Interviewer: The target is the plasmid maintenance system killer protein from Alphaproteobacteria.

Its sequence is: MALSCLLTRISHWAINLIMEVKFANDDLARICTDEAHKLGLPVAVIRAARKTLIKLEAATFESDLFNLGGLDYKVLKGNGNDTRQVRVNKQYRIQFTVVGEGTGAIATITFIGDPH

The starting minibinder is: NRVEPTPPSAVTPEFVRRKLREFGELVAEADRLGESEDYRDVLHIAFNALAHFFDLWQKAPPGSPEARAGIRKQAAAITYIEAIAANRDEFVAL

This is the structural model for those sequences.
């Protein structure tokens, strides 16, 4: 199972140096594979979401996400561990939770879609 | 496009300084040419991360767990920047 869209292009193991991106389930993980069409998302959204996921992976710290233009990074208040959200386009969002801090943080993708 | 990982054994101050110069030129050229905003964003973040890890590593006690982790972090960051550059076309609007 691919851990991220960019890391599948490295011939070696994933590294815990940069924020690790995981998926809550195997269906969401398809976004980085040739089965991404099975998510029921428009092709343009799949492409944009892949680029957004690469930006999440590139972030060294959660705070870097506030500095990446176009992400509209937000923490959504809720029960317990707060959901984070980034913008894919007008309608589509990626939601995730974060465990840990700094270079050891793990972002688990829980939703790719239109939350409205 | 696949990229071979930078081995930790390649990480010396001289090697990383050379990479920082090369990647700094890459970033500057991307900015000058008006490359994809997504591509430039990811390059800038990854480049700044490498510079940060290099600085922390230079300050870490020799032989410490921090120094060993710093070597791995720099190797990973270098690999990541090279992977971004090798896959530039995925960031260009289709």
């Amino acid at each position: 199972m691919a851990l991220s869209c960019l890391l599948t292009r490295i011939s070696h193991w994933a590294i815990n140096l940069i924020m690790e991106v995981k998926f809550a389930n195997d269906d969401l993980a398809r976004i980085c594979t040739d089965e991404a069409h099975k998510l029921g998302l428009p092709v343009a959204v799949i492409r944009a979401a892949r680029k957004t996921l690469i930006k999440l992976e590139a972030a060294t710290f959660e705070s870097d996400l506030f500095n990446l233009g176009g992400l509209d990074y937000k923490v959504l208040k809720g029960n317990g561990n707060d959901t984070r959200q980034v913008r894919v386009n007008k309608q589509y969002r990626i939601q995730f939770t974060v465990v840990g801090e700094g270079t050891g943080a793990i972002a688990t993708i829980t939703f790719i879609g239109d939350p409205h | 496009n696949r990229v071979e990982p930078t081995p930790p054994s390649a990480v010396t101050p001289e090697f990383v300084r050379r990479k920082l110069r090369e990647f700094g030129e890459l970033v500057a050229e991307a900015d000058r040419l008006g490359e994809s905003e997504d591509y430039r964003d990811v390059l800038h973040i990854a480049f700044n991360a490498l510079a940060h890890f290099f600085d922390l590593w230079q300050k870490a006690p020799p032989g410490s767990p921090e120094a060993r982790a710093g070597i791995r972090k720099q190797a990973a960051a270098i690999t990541y920047i090279e992977a971004i550059a090798a896959n530039r076309d995925e960031f260009v609007a289709l």

Designer: All the structures and binding effects we discuss are computed predictions, not laboratory measurements.

Interviewer: Is the design with S36D, K73Q and Y80F predicted to be a poorer binder than the start?

Designer: No, a better one, and it becomes the current lead. Binder loop residue D36 now grazes target K51. On binder helix 3, Q73 keeps a hydrogen bond to target T103 but leaves L17, while F80 retains only target A58 from the tyrosine's broad contacts. The pose shifts, bringing binder I45 against target K55 and binder F91 and V92 to target K51. No single mutation can take the credit.

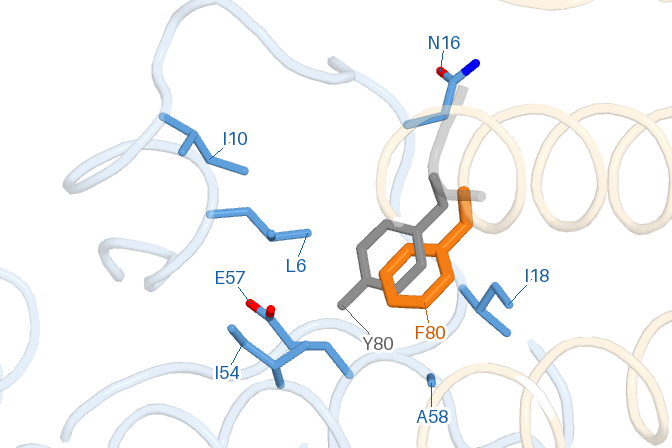
Y80F, with the old side chain gray, the new one orange, and target residues including I18, I54 and A58 blue. In every panel, a dashed line is a polar contact in that particular model; the description keeps to bonds found in a majority of the models.

Interviewer: Weaker or stronger in the prediction: the binder with V42D?

Designer: Far weaker. The valine, on binder helix 2, rests against target I54 and K55. With aspartate there is no reliable pose to interpret, but burying a charge beside isoleucine is probably costly.

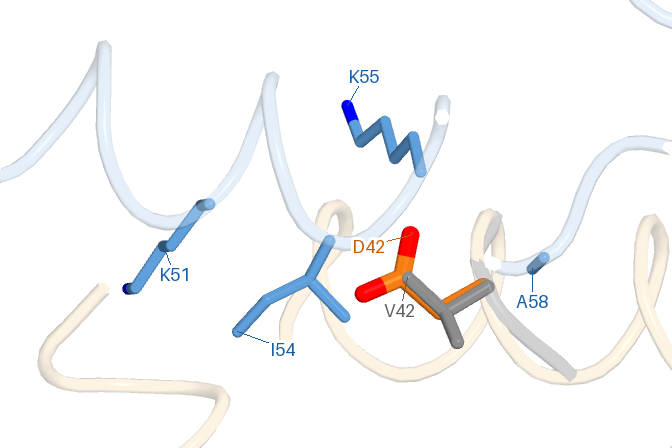
V42D laid onto the earlier design's pose, near target K51, I54, K55 and A58.

Interviewer: Would L94W strengthen the predicted grip on the target?

Designer: No, it weakens the modelled grip. The binder's terminal leucine touches target K51, and tryptophan adds target A2, L3 and I54 in a shifted pose. Those extra contacts don't explain the decline.

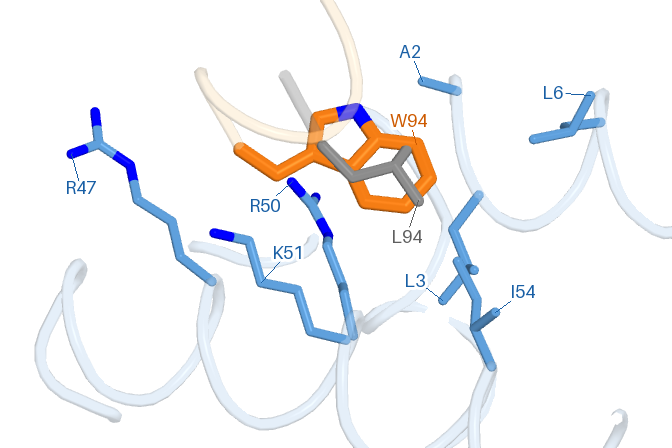
L94W beside target A2, L3, K51 and I54.

Interviewer: True or false: R2F with T79H changes predicted binding very little.

Designer: True, so the current lead stays. Binder loop position 2 gives up target H12, while position 79 on helix 3 trades a faint touch of target A14 for packing against W13. The loss and gain may cancel.

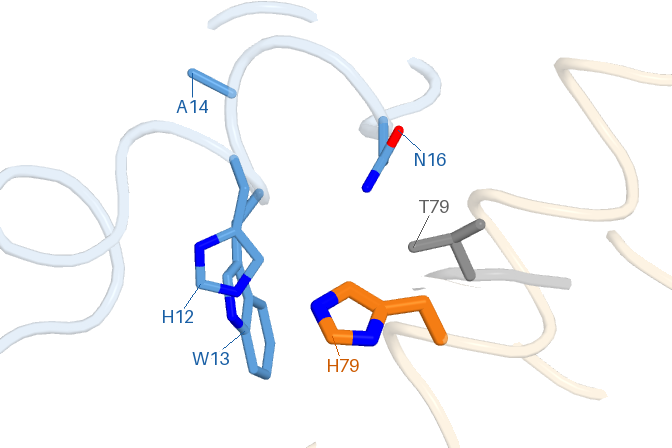
T79H near target H12, W13, A14 and N16.

Interviewer: Is the A76M and F91G design expected to be a poorer binder than the current lead?

Designer: Yes, a poorer one. On binder helix 3, A76 only skims target N16 and L17, whereas methionine lies against W13 and L17. Glycine, however, removes the binder ring that covers target K51 and I54. The pose moves, and binder V3 gains backbone hydrogen bonds to target R9 and S11. Losing the ring is a plausible cause, though it isn't isolated.

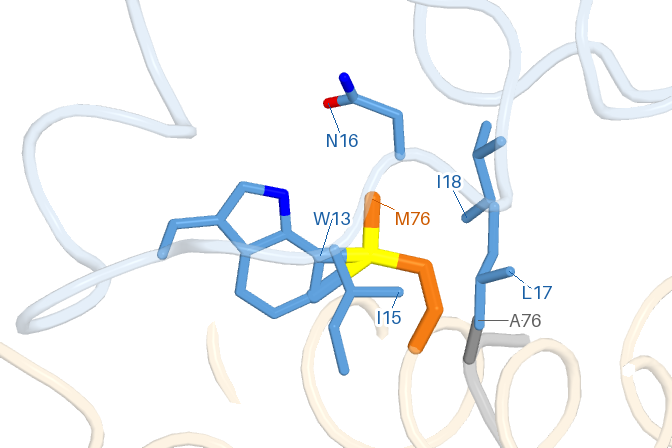
A76M with target W13, N16 and L17.

Interviewer: Does F80I come out weaker or stronger?

Designer: Predicted binding is weaker. Binder position 80 moves from target A58 to L7 and I18, the pose shifts, and binder Q73 stops packing against target T103. A smaller, branched side chain may fill this hydrophobic site less well than a flat ring.

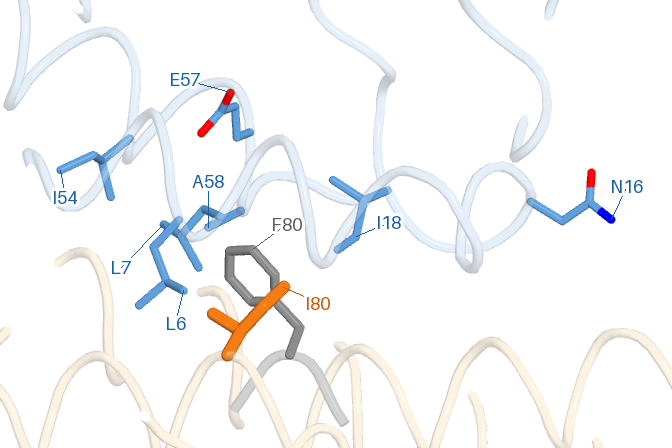
F80I among target L7, I18, I54 and A58.

Interviewer: Would F80W with E90D tighten the modelled grip?

Designer: No, predicted binding stays roughly where it is, and neither is kept. Binder W80 reaches beyond target A58 to I10, I18 and I54, so a larger ring seems to fit. Further along helix 3, the shorter D90 loses the glutamate's contact with target I10.

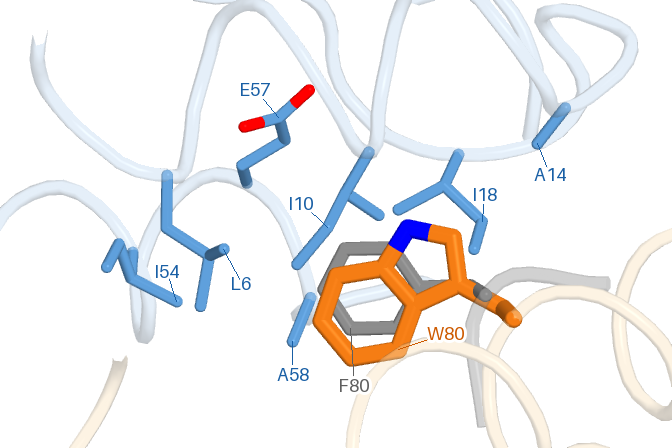
F80W among target I10, I18, I54 and A58.

Interviewer: True or false: D36E with A49S makes little difference.

Designer: False; predicted binding improves, and both join the current lead. Binder E36, longer than aspartate, turns a glancing contact with target K51 into a salt bridge. On binder helix 2, A49 hardly reaches target A58 and T60, but serine hydrogen bonds to both backbones and the T60 side chain, and touches target I18. Either mutation could be responsible.

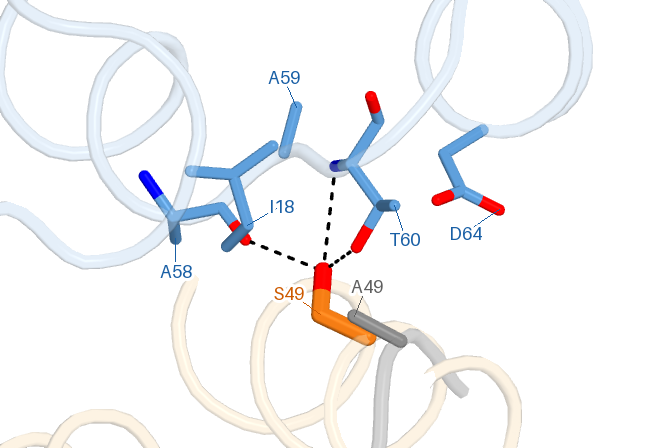
A49S beside target I18, A58, T60 and D64.

Interviewer: Do R2H, E29D and A83T together make a poorer binder in the prediction?

Designer: No, an equivalent one, and none is carried forward. Binder positions 2 and 83 lose marginal contacts with target H12 and W13, respectively. Position 29, on binder helix 1, has no lasting target contact either way.

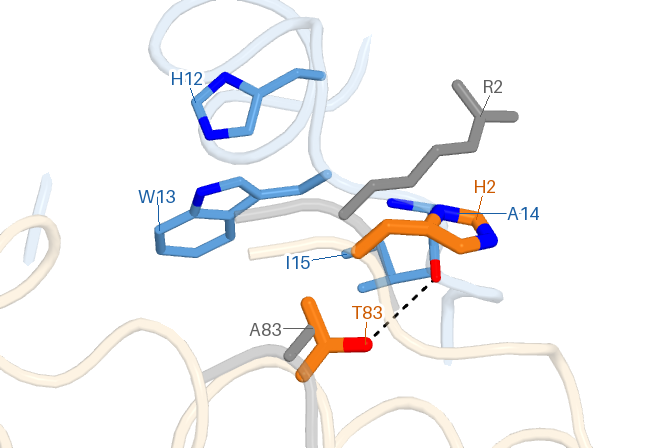
A83T and R2H with target H12, W13, A14 and I15.

Interviewer: Weaker or stronger: the binder with F80R?

Designer: Far weaker, by the prediction. Arginine keeps the contact with target A58, adds I18, and hydrogen bonds to the E57 and A58 backbones. Meanwhile, binder S49 loses its bond to target A58, and binder Q73 its bond to target T103. The new bonds probably cannot repay the cost of placing a charge in hydrophobic surroundings.

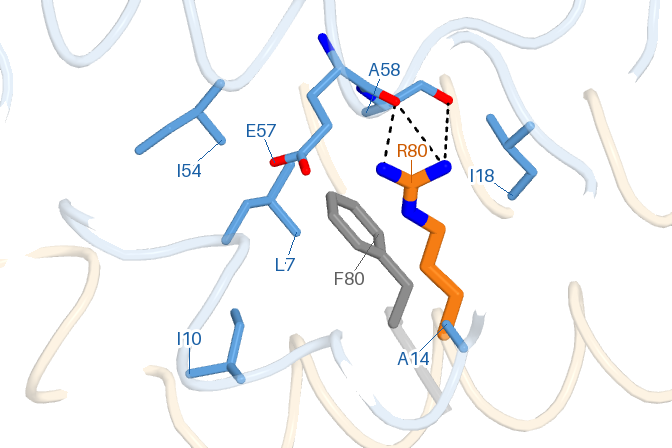
F80R near target I18, I54, E57 and A58.

Interviewer: Would F53L with Q73K strengthen the binder's hold?

Designer: Yes, it greatly strengthens predicted binding, and this becomes the current lead. On binder helix 2, F53 touches target I18, T60 and T103, whereas leucine settles against T60 and F61. Binder Q73 contacts only target T103, but the restored lysine lies along L17, I18 and T103 and hydrogen bonds to their backbones. Binder S49 also gains a bond to target D64. The smaller leucine may leave room for lysine to reach those carbonyls, though their effects can't be separated.

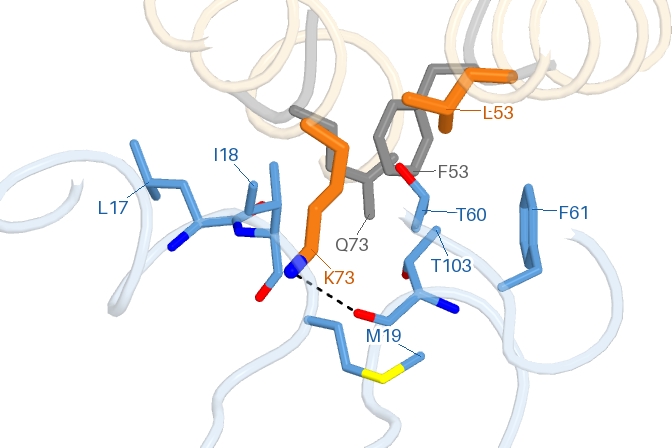
Q73K and F53L with target L17, I18, T60, F61 and T103.

Interviewer: Is the design with S49K and F80Y a poorer binder than the current lead?

Designer: Yes, it is predicted to be much poorer. Binder S49 hydrogen bonds to target T60 and D64; lysine bonds to the A58 and A59 backbones instead. Binder Y80 keeps target I18 and A58 but exchanges I54 and E57 for I10. The pose shifts, and binder I45 loses target K55 and A59. Lysine may be too long here, although the tyrosine could contribute too.

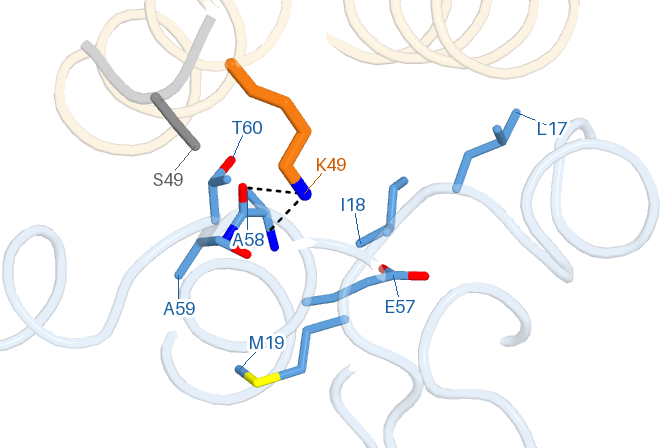
S49K beside target A58, A59 and T60.

Interviewer: Weaker or stronger with I45W, L56F and L94W?

Designer: Computed binding is far weaker. On binder helix 2, I45 sits against target K55, A58 and A59, and tryptophan extends to L65, L68 and L71. Binder position 56 touches target F61 either way. Binder W94 leaves target L3 and K51 for a patch including L6, R9 and I54. The salt bridge from binder E36 to target K51 disappears, so added bulk may disturb the existing fit. L94W is already unfavorable alone, which leaves the others' share uncertain.

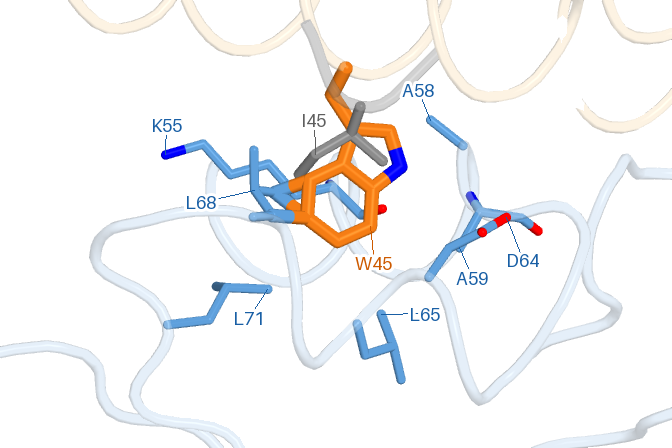
I45W among target K55, A58, L65, L68 and L71.

Interviewer: Would V42Y with H52Y give a firmer grip?

Designer: No, the predicted grip loosens. Binder Y42 adds target K51 to the valine's I54 and K55, but binder E36 loses its salt bridge to that lysine. Also on helix 2, binder H52 touches target F61 and hydrogen bonds to D64, while tyrosine only meets T60. Binder S49 loses its bond to target D64 too. These polar losses may outweigh the new contacts.

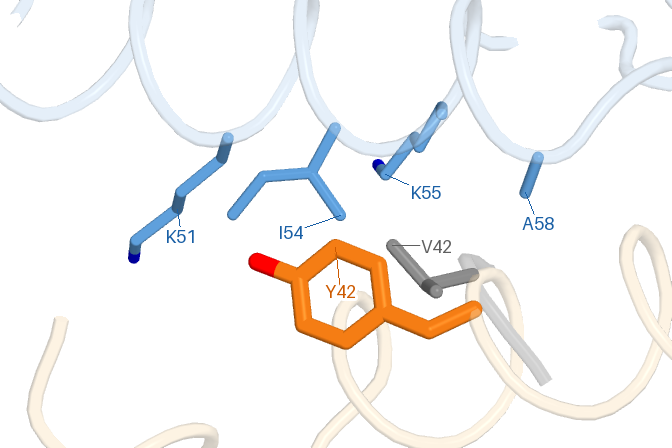
V42Y near target K51, I54, K55 and A58.

Interviewer: True or false: P5A with A46Q leaves binding nearly unchanged.

Designer: False; predicted binding deteriorates sharply. Binder loop position 5 loses its packing against target W13. On binder helix 2, A46 just brushes target A58, while glutamine presses against it and bonds to its backbone. Binder V42 then loses target I54, and binder S49 no longer packs against target D64. That suggests crowding, but the missing proline may matter as well.

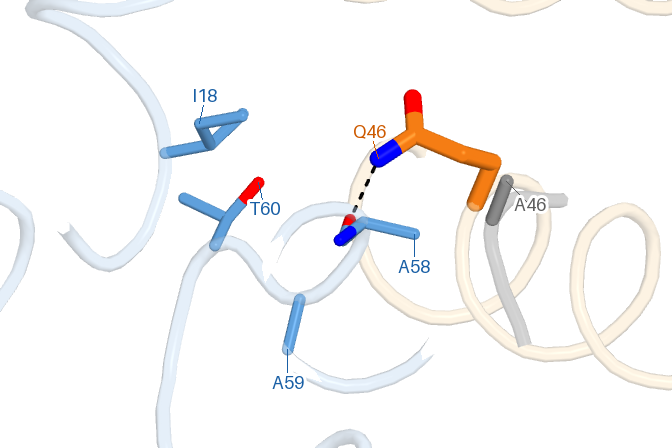
A46Q beside target I18, A58, A59 and T60.

Interviewer: Is the F91M design expected to bind more poorly than the current lead?

Designer: No, about equally, and phenylalanine stays. Binder M91 keeps target K51 but lets go of I54. Binder L94 picks up target I54 and a backbone hydrogen bond with R50, which may compensate.

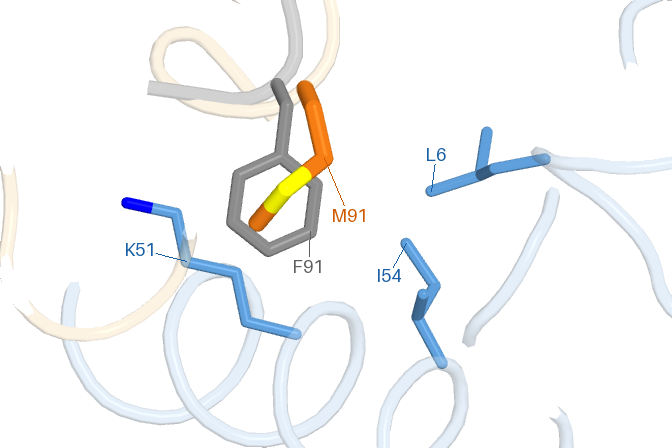
F91M with target L6, K51 and I54.

Interviewer: Weaker or stronger: the binder with A83T alone?

Designer: Stronger in the prediction, so it is kept. On binder helix 3, alanine touches target I10, whereas threonine meets W13. Binder A76, A77 and L94 gain contacts with target N16, I18 and R9, respectively, so the slightly larger side chain may seat the helix better. The earlier design containing A83T shows no gain, suggesting that its benefit depends on the rest of the sequence.

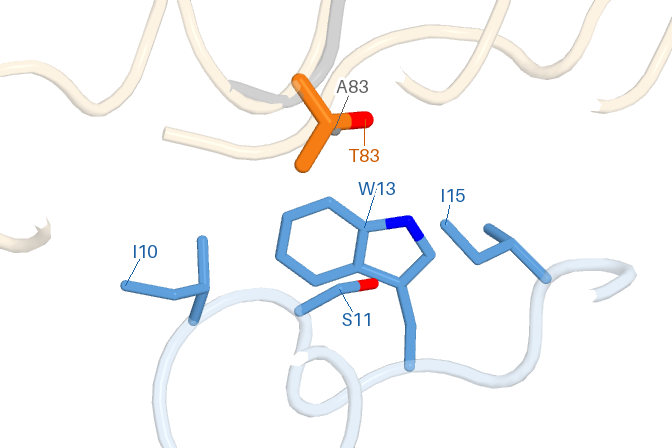
A83T near target I10, S11, W13 and I15.

Interviewer: Which design is best overall?

Designer: This one, predicted to bind far better than the start. It carries S36E, A49S, F53L, Y80F and A83T, with binder position 73 back at lysine.

Its sequence is: NRVEPTPPSAVTPEFVRRKLREFGELVAEADRLGEEEDYRDVLHIAFNSLAHLFDLWQKAPPGSPEARAGIRKQAAAITFIETIAANRDEFVAL

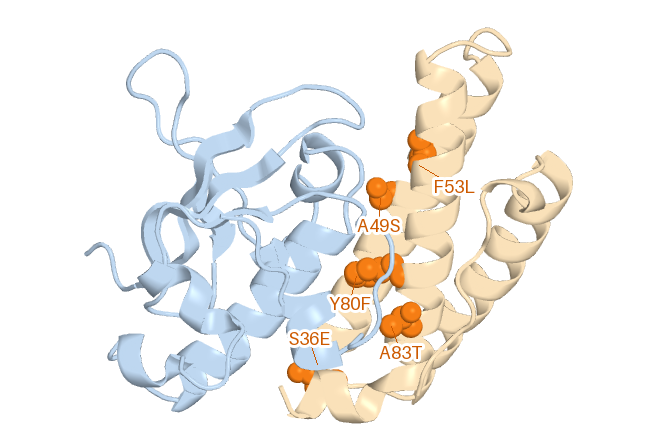
The whole final complex, with the target pale blue, the binder pale orange, and side chains that differ from the start as orange spheres.

Interviewer: What does this target want from a binder?

Designer: The predictions favor acidic binder residues, E36, D38 and D41, facing target K51 and K55, beside compact hydrophobic V42 and I45 on the target helix spanning I54 to A58. Further along binder helix 2, they favor S49 and H52 as hydrogen bond partners for target D64, with leucines at binder positions 53 and 56 against target F61.

On binder helix 3, they favor lysine at 73 reaching the target backbone, at least alongside binder L53. Binder position 80 suits an aromatic ring near target I18 and A58, position 83 a threonine against target W13, and position 91 a sizeable hydrophobic side chain by target K51.

They disfavor aspartate at binder position 42, arginine or isoleucine at 80, and tryptophan at 94. Designs with larger residues at 42, 45, 46 or 52, lysine at 49, or glycine at 91 also fare worse, though that evidence comes from combined mutations. In these predictions, extra contacts from a bulky side chain tend not to pay when they displace the packing, hydrogen bonds and salt bridges around it.